Problems in Recognition: A Minibinder Against a Streptomyces Amidase

The target is N-acetylmuramoyl-L-alanine amidase from Streptomyces, an enzyme of a family that cuts bacterial cell walls. The binder is a small protein of 94 residues. Structures and binding effects here are all computed, not measured.

Target sequence: MNASRLRRTIGIGIAAMLSLSALAAPSSAREQDDHYSILRQSGGNPNIRLWMNDTRYLIHADVTGNPNGRYKEVQLFEGYCYGGGGRGVLTRAAVPAGQGAVVPYGITPRSRCEYTARVTEHNNNNLWLSGWWTAPY
Starting design: MKLSKLVKELLKEKLKDDKNVKFYKHSVSFKFEDGTALSAFFIKQSKNGPETVFISYSDEPKPKKSYVVENENDAKDVAEKVVEYYKKEKKKKQ

Co-folded model of the target and the binder:
């Protein structure tokens, strides 16, 4: 009678638990637990930042505001690389009046290339930088 | 960014009567009575990577929350989470 040692006492409880499991909602959107740091920043208001997702080795650019409201663009810019020039503007976003902006995606930096977050005001040729960061070897 | 556009459209529906909420091409701004601002930023991890939504205060380098949006169900879930976070933070500041 070894097969009959399985207890029937749990049968109703198991069925109820299975019914609850079958009603379980689909999984929710995955939350990221990434680590971030500032590589360079201009300071002040607005603050122009070059920052990194350290977990994924991706750099981003943002600006925290636009208090004068004039048309601006925030850019992630690749400058000089070891042995030559860089790719220039890699990604960009318009900066709305009175609000900050972040570029649409992060970039994997190339070793020995220089990067900055920069803000341009094309109507008057103004340009501001976070400062330059050189990707390590 | 197809899924980020869906999140933003869902937020427009959920928050249509809230004058403290402003919609931008790549973000949504939430202003509080104390003058601080929270944002939901729509960015991709990388050019060809997944779409993400960052919930962040403008003066902080770390997001308070960050979500990957991989499908339409994720977009619906994230829109609800953004509204929930906004309302919770709004209550804290009253």
């Amino acid at each position: 009678m070894n097969a009959s040692r399985l207890r029937r006492t749990i049968g109703i409880g198991i069925a109820a638990m299975l019914s609850l499991s079958a009603l379980a909602a689909p999984s929710s959107a995955r939350e990221q637990d990434d680590h971030y740091s500032i590589l360079r920043q201009s300071g002040g208001n607005p603050n122009i930042r070059l920052w990194m997702n350290d977990t994924r080795y991706l750099i981003h650019a943002d600006v925290t505001g636009n208090p004068n409201g004039r048309y601006k663009e925030v850019q992630l810019f690749e400058g000089y690389c070891y042995g030559g020039g860089g790719r220039g503007v890699l990604t960009r976003a318009a900066v709305p009046a009175g609000q900050g902006a972040v570029v649409p995606y992060g970039i994997t930096p190339r070793s020995r290339c220089e990067y900055t977050a920069r803000v341009t005001e094309h109507n008057n040729n103004n340009l501001w930088l976070s400062g330059w960061w050189t990707a390590p070897y | 960014m197809k899924l980020s556009k869906l999140v933003k459209e869902l937020l427009k529906e959920k928050l249509k009567d809230d004058k403290n909420v402003k919609f931008y091409k790549h973000s949504v701004s939430f202003k509080f009575e104390d003058g601080t601002a929270l944002s939901a930023f729509f960015i991709k991890q990388s050019k060809n990577g997944p779409e993400t939504v960052f919930i962040s205060y403008s003066d902080e380098p770390k997001p308070k929350k960050s979500y990957v949006v991989e499908n339409e169900n994720d977009a619906k879930d994230v829109a609800e989470k953004v509204v929930e976070y906004y309302k919770k933070e709004k209550k804290k500041k009253q």

In the modelled complex, the binder lies across several target strands and the loops beside them. Its strand 3 and the loop that follows run along the target's V102 to G106, with F41 and I43 against V102 and the backbones of K44 and Q45 hydrogen-bonded to the target's. Strand 5 pairs with the target's R30 to Q32, flanked by salt bridges from K65 to E31 and from E70 to R30. Helix 2 reaches S28 and A29 through D74 and D77, while F54 and P63 cover Y36. Each mutant below carries one substitution and is compared with the running best, which is at first this starting design.

1. K47 sits in the loop after strand 3, where it packs against the target's Y105. True or false: the K to E at position 47 mutant is predicted to bind the target less tightly than the running best does.
Prediction: False; it binds more tightly, and E47 joins the running best. E47 still packs on Y105, now joined by the binder's K44, and N73 gains contact with S27. The substitution reverses a charge, but these contacts alone do not show why that helps.

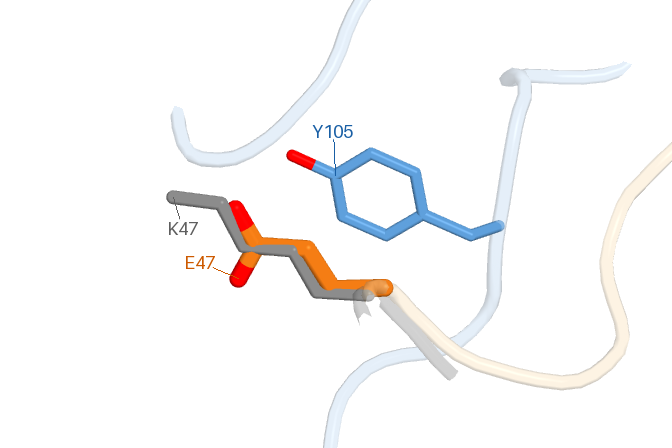
Close-up of K47E, with the old side chain in gray, the new one in orange and the target's Y105 in blue. In every panel, a dashed line is a polar contact in that particular model; the description keeps to bonds found in a majority of the models.

2. I43, on strand 3, packs against the target's V102. Characterise the predicted effect of I to L at position 43 on binding to the target.
Prediction: Unfavourable; binding suffers, and I43 stays. L43 rests on P104 instead of V102. F41 picks up A101, but N73 loses S27. Leucine is as greasy as isoleucine and of equal size, so the likely issue is its different shape.

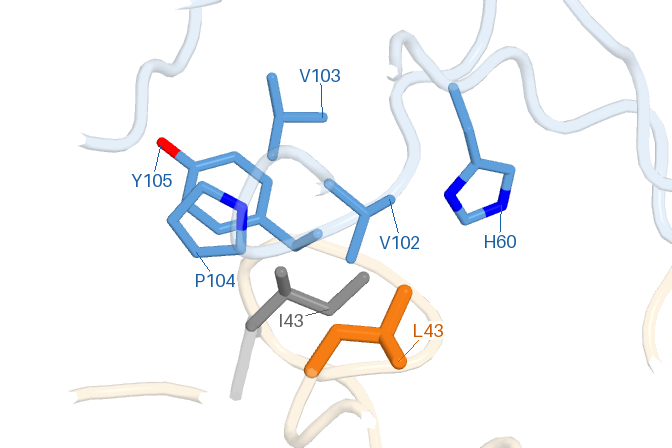
Close-up of I43L beside the target's H60, V102, V103, P104 and Y105.

3. The same I43, still packed on V102, is now exchanged for an aromatic residue. Explain how I to F at position 43 is predicted to change binding to the target.
Prediction: It erodes binding, so the running best is unchanged. Yet F43 touches more of the target: W51, H60 and P104 as well as V102. F41 also reaches G100 and A101, and Q45 hydrogen-bonds to Y36, while K44 leaves Y105. Perhaps the larger ring fits at a cost that the contacts do not reveal.

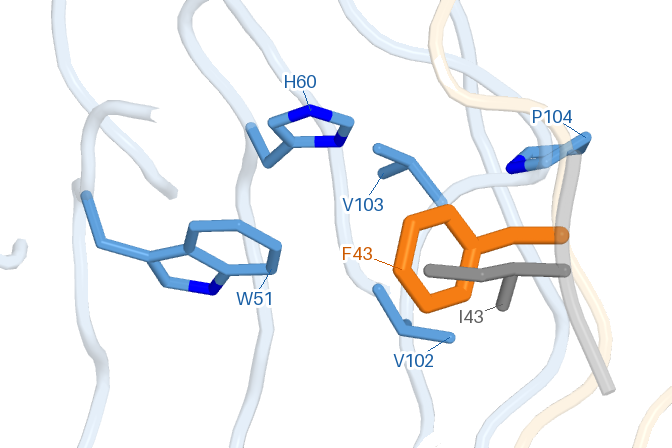
Close-up of I43F beside the target's W51, H60, V102, V103 and P104.

4. Q45, in the loop after strand 3, hydrogen-bonds to the target's Q32, packs on R56 and pairs backbone to backbone with G106. Is complex formation with the target predicted to be favoured or disfavoured by Q to L at position 45?
Prediction: Disfavoured; Q45 is kept. L45 still packs on R56 and pairs with G106, but it merely packs against Q32, since its side chain cannot hydrogen-bond. That lost polar contact is the likely reason, and a new touch between F41 and A101 does not make up for it.

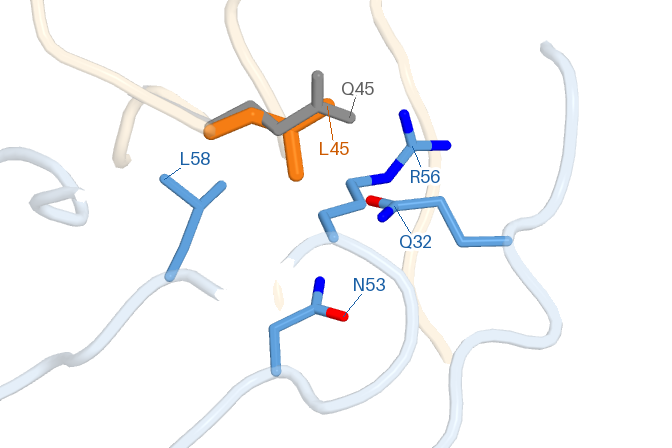
Close-up of Q45L beside the target's Q32, N53, R56 and L58.

5. Q45 has the same contacts as before: Q32, R56 and the backbone of G106. I wonder if you could help me understand the predicted effect of Q to Y at position 45 on how well the binder recognises the target.
Prediction: Recognition suffers badly, and the running best stands. Y45 gains a hydrogen bond to D34 and keeps R56 and G106. Around it, however, K44 loses Y105, S46 loses L58 and S66 loses its hydrogen bond to Q32. Tyrosine can hydrogen-bond, so its bulk is the likelier problem, disturbing its neighbours.

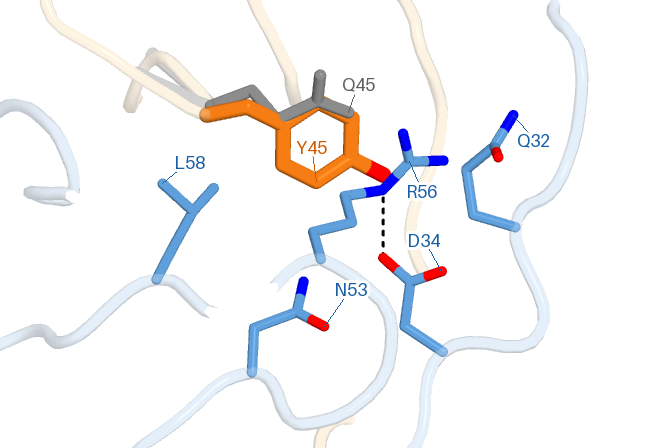
Close-up of Q45Y beside the target's Q32, D34, N53, R56 and L58.

6. E47, gained in the first problem, packs on the target's Y105. True or false: the E to W at position 47 mutant is predicted to bind the target less tightly than the running best does.
Prediction: True, it binds far less tightly, and E47 remains. The model finds no placement for this mutant that can be trusted, so there are no new contacts to read. Tryptophan is much larger than glutamate and has no charge; either difference could matter.

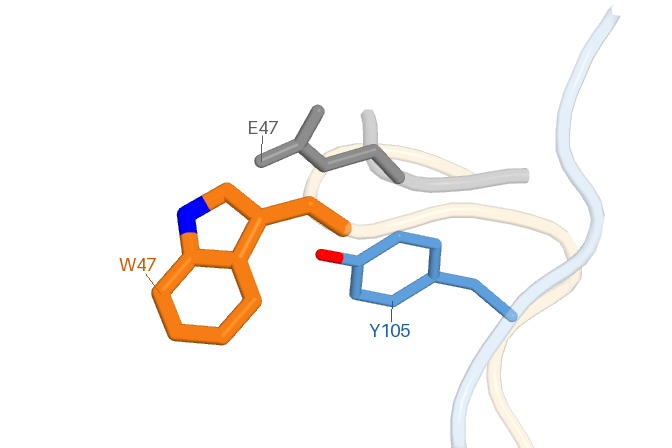
Close-up of E47W, laid onto the earlier design's pose, beside the target's Y105.

7. D77, on helix 2, packs on the target's S28 and A29, and its side chain hydrogen-bonds to the backbone of A29. Characterise the predicted effect of D to E at position 77 on binding to the target.
Prediction: Unfavourable; binding suffers, and D77 stays. E77 has only a marginal contact with A29, and nearby N73 loses S27. The charge is the same, so the extra length of glutamate is the likely reason that the close fit is lost.

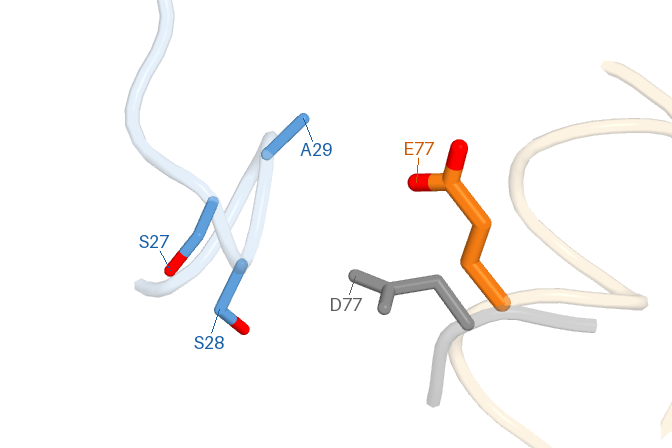
Close-up of D77E beside the target's S27, S28 and A29.

8. K44, in the loop after strand 3, pairs backbone to backbone with the target's P104, and its side chain packs on Y105. Explain how K to D at position 44 is predicted to change binding to the target.
Prediction: It erodes binding severely, so K44 is retained. No dependable pose emerges, which leaves the fate of both contacts unknown. The substitution replaces a long positive side chain with a short negative one, a plausible but unproven cause.

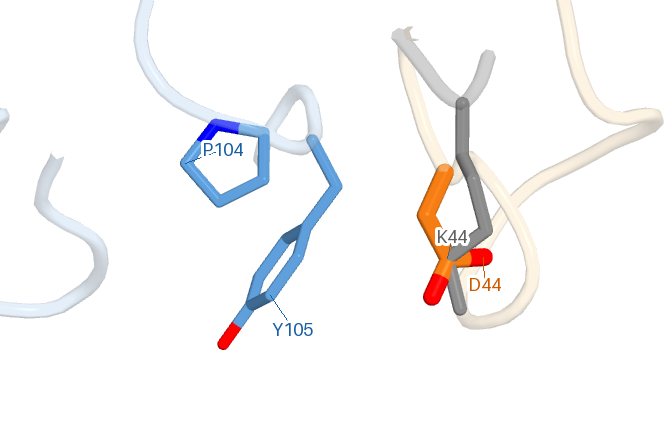
Close-up of K44D beside the target's P104 and Y105.

9. S56, on strand 4, has no lasting contact with the target. Is complex formation with the target predicted to be favoured or disfavoured by S to R at position 56?
Prediction: Favoured; R56 joins E47 in the running best. The binder's new arginine forms a salt bridge with the target's D62, the likely source of the gain, although it also lies near the like-charged R49. F41 now touches A101 and P61 touches W51, while E60 loses a backbone hydrogen bond to R49.

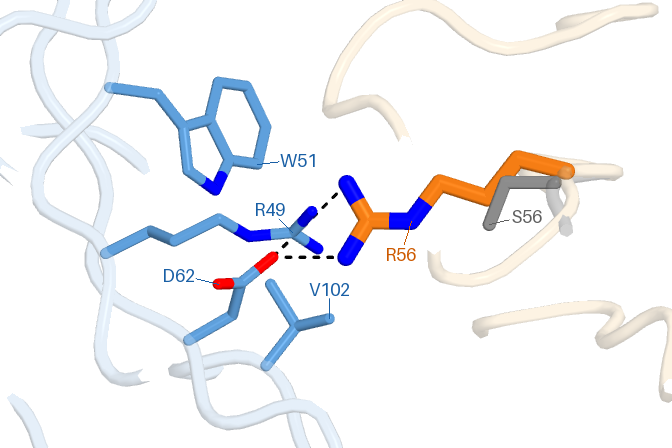
Close-up of S56R beside the target's R49, W51, D62 and V102.

10. D59, in the loop after strand 4, makes only slight contact with the target's R49. I wonder if you could help me understand the predicted effect of D to E at position 59 on how well the binder recognises the target.
Prediction: Recognition looks essentially the same, and D59 is kept. The backbone of E59 now hydrogen-bonds to R49, but this brings no clear benefit. Both residues carry the same negative charge, which may be why so little changes.

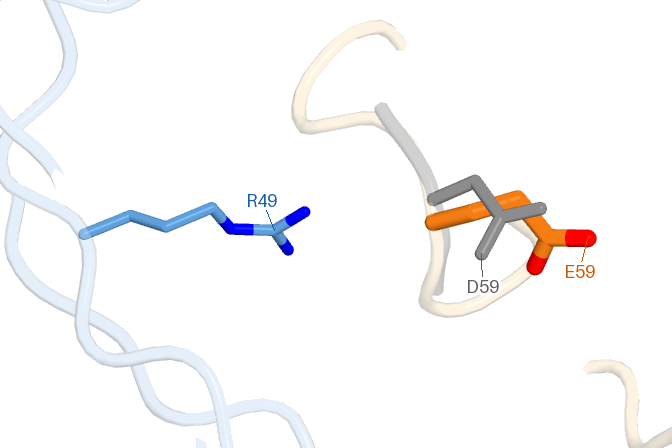
Close-up of D59E beside the target's R49.

11. E60, the next residue in that loop, also has just a faint contact with R49. True or false: the E to D at position 60 mutant is predicted to bind the target less tightly than the running best does.
Prediction: False; it binds more tightly, and D60 joins E47 and R56. D60 itself touches R49 no more than E60 did. The differences lie elsewhere: Q45 gains hydrogen bonds to Y36 and N53, and one from its backbone to H60, while I43 loses P104, K44 loses Y105 and F54 loses W51. The new bonds at Q45 may account for the gain, but how a shorter acid at 60 brings them about is unclear.

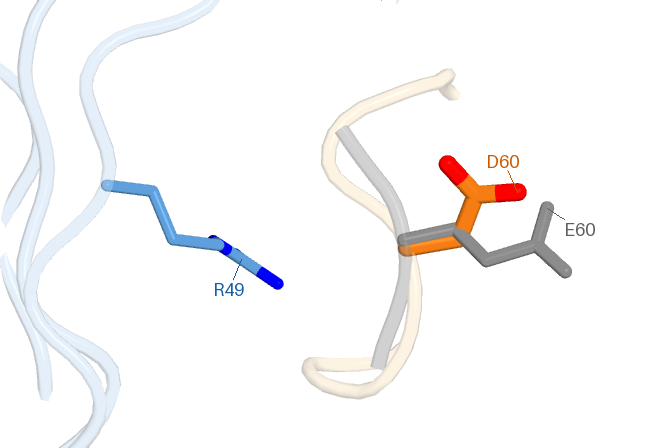
Close-up of E60D beside the target's R49.

12. E47 now both packs on the target's Y105 and hydrogen-bonds to it. Characterise the predicted effect of E to P at position 47 on binding to the target.
Prediction: Unfavourable; binding suffers greatly, and E47 stays. P47 still packs on Y105, but its side chain cannot hydrogen-bond. Q45 also loses its hydrogen bonds to Y36 and H60. The loss of a polar, charged side chain is a likely factor, and proline's rigidity may add to it.

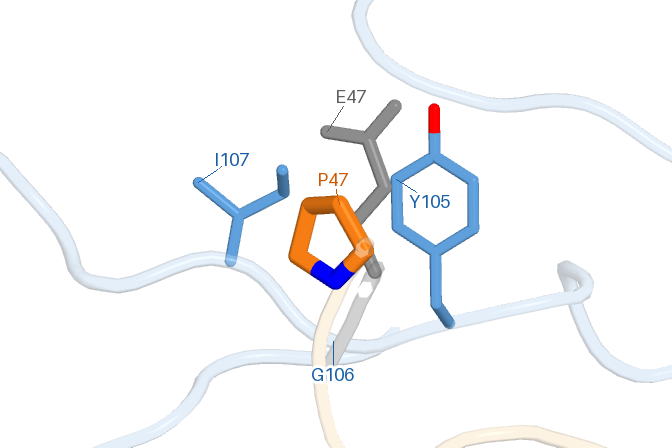
Close-up of E47P beside the target's Y105, G106 and I107.

13. K44 now holds the target through its backbone pairing with P104. Explain how K to P at position 44 is predicted to change binding to the target.
Prediction: It erodes binding severely, so K44 remains. Again the model gives no pose worth trusting. Proline removes lysine's positive charge, as aspartate did, and also stiffens the backbone just where the pairing occurs; either could contribute.

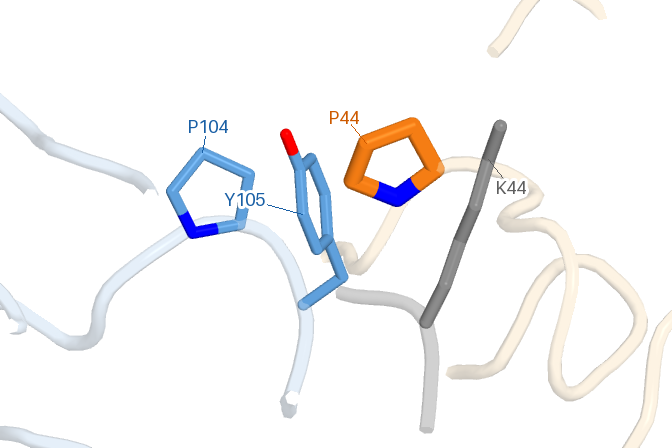
Close-up of K44P, laid onto the earlier design's pose, beside the target's P104 and Y105.

14. F41, on strand 3, packs across the target's G100, A101 and V102. Is complex formation with the target predicted to be favoured or disfavoured by F to S at position 41?
Prediction: Disfavoured; F41 is kept. S41 has little more than a glancing contact with V102. S39 loses its hydrogen bond to Q99, and Q45 loses those to Y36 and N53, though F54 regains W51. Serine is probably too small and polar to replace the greasy ring.

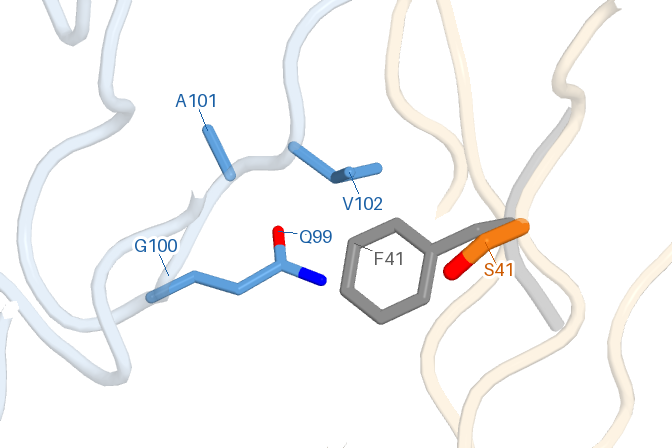
Close-up of F41S beside the target's Q99, G100, A101 and V102.

15. K62, in the loop before strand 5, packs on the target's Y36. I wonder if you could help me understand the predicted effect of K to I at position 62 on how well the binder recognises the target.
Prediction: Recognition suffers, and K62 stays. I62 also packs on Y36, so the local contact survives. F54 regains W51, but Q45 loses its hydrogen bonds to Y36 and N53 and its backbone bond to H60. Those losses may explain the result; the missing positive charge may also count.

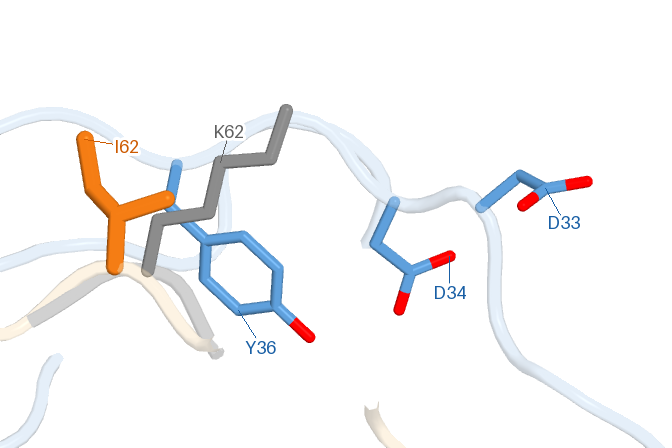
Close-up of K62I beside the target's D33, D34 and Y36.

16. D74, on helix 2, packs on the target's A29. True or false: the D to M at position 74 mutant is predicted to bind the target less tightly than the running best does.
Prediction: True, it binds less tightly, and D74 is retained. M74 packs on A29 too, and F54 regains W51, but Q45 loses the same bonds to Y36, N53 and H60. Losing the negative charge may matter, though no contact of D74 shows it directly.

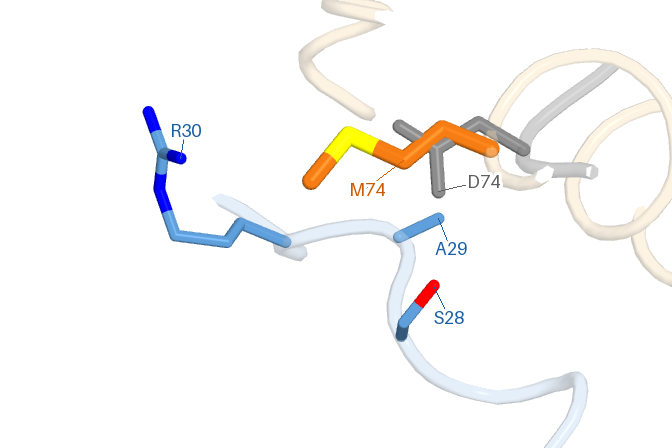
Close-up of D74M beside the target's S28, A29 and R30.

17. V78, also on helix 2, only just reaches the target's A29. Characterise the predicted effect of V to M at position 78 on binding to the target.
Prediction: Unfavourable; binding suffers, and V78 stays. M78 does pack on A29, S27 of the binder hydrogen-bonds to Q99, K44 returns to Y105 and F54 to W51. Against this, Q45 once more loses Y36, N53 and H60. The longer side chain gains local contact, but perhaps at the expense of the better arrangement around Q45.

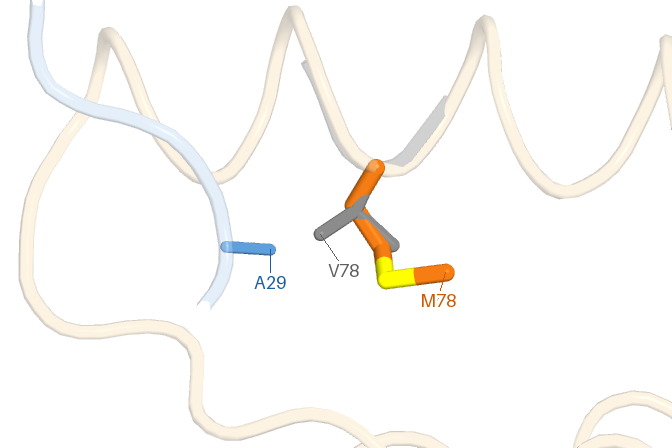
Close-up of V78M beside the target's A29.

18. E70, in the loop after strand 5, forms a salt bridge with the target's R30. Explain how E to F at position 70 is predicted to change binding to the target.
Prediction: It erodes binding severely, so E70 remains. F70 hardly meets R30, and an uncharged ring cannot form the salt bridge, which is the likely main loss. S39 also loses Q99, F41 loses G100 and Q45 loses Y36, despite renewed contacts from I43 to P104, K44 to Y105 and F54 to W51.

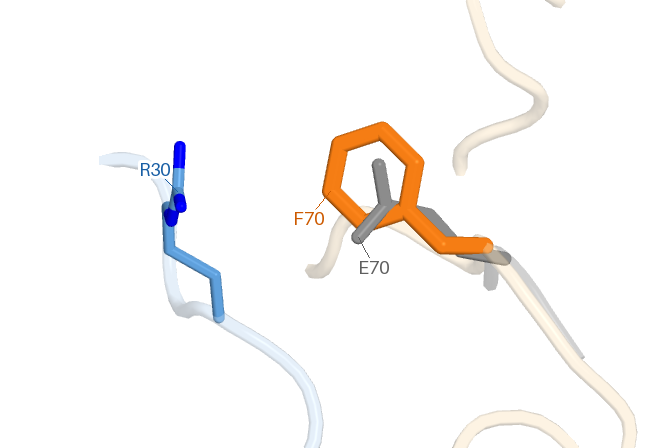
Close-up of E70F beside the target's R30.

The overall best is therefore the mutant from problem 11, which carries K47E, S56R and E60D. It is predicted to bind far better than the starting design.

Final design: MKLSKLVKELLKEKLKDDKNVKFYKHSVSFKFEDGTALSAFFIKQSENGPETVFIRYSDDPKPKKSYVVENENDAKDVAEKVVEYYKKEKKKKQ

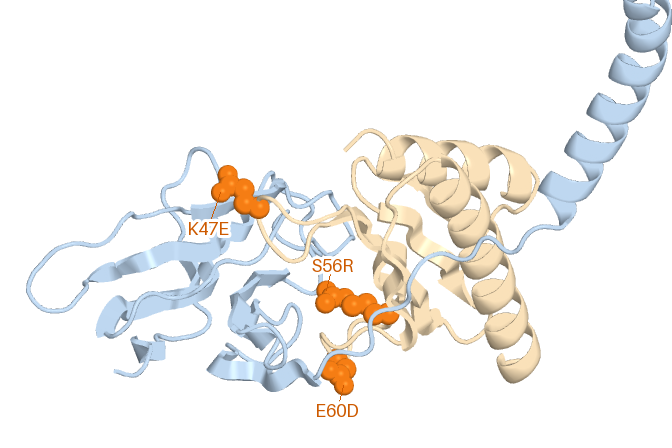
The whole final complex, with the target in pale blue, the binder in pale orange and the side chains that differ from the start as orange spheres.

What does this target want from a binder? Along its V102 to G106 stretch, the predictions favor a greasy aromatic at 41, isoleucine rather than leucine or phenylalanine at 43, and lysine at 44, where both aspartate and proline do great harm. Position 45 wants glutamine, a polar side chain of moderate size: leucine cannot hydrogen-bond, and tyrosine seems too bulky. At 47, facing Y105, glutamate is favored over lysine, tryptophan and proline; packing on Y105 is not enough by itself.

Charge should be matched to the target's own. Arginine at 56 can meet D62, and glutamate at 70 can meet R30. Near R49, aspartate at 60 is favored over glutamate for reasons that remain unclear, while at 59 either acid serves. On helix 2, aspartate suits 74 and 77, and valine suits 78; longer side chains there are predicted to weaken binding, even when they keep or add contact with A29. Lysine is likewise preferred to isoleucine at 62.

The broader lesson is to avoid judging a substitution by its own contacts alone. Several mutants that touch the target as well as before, or more, are still predicted to bind less well, often as the hydrogen bonds around Q45 are lost.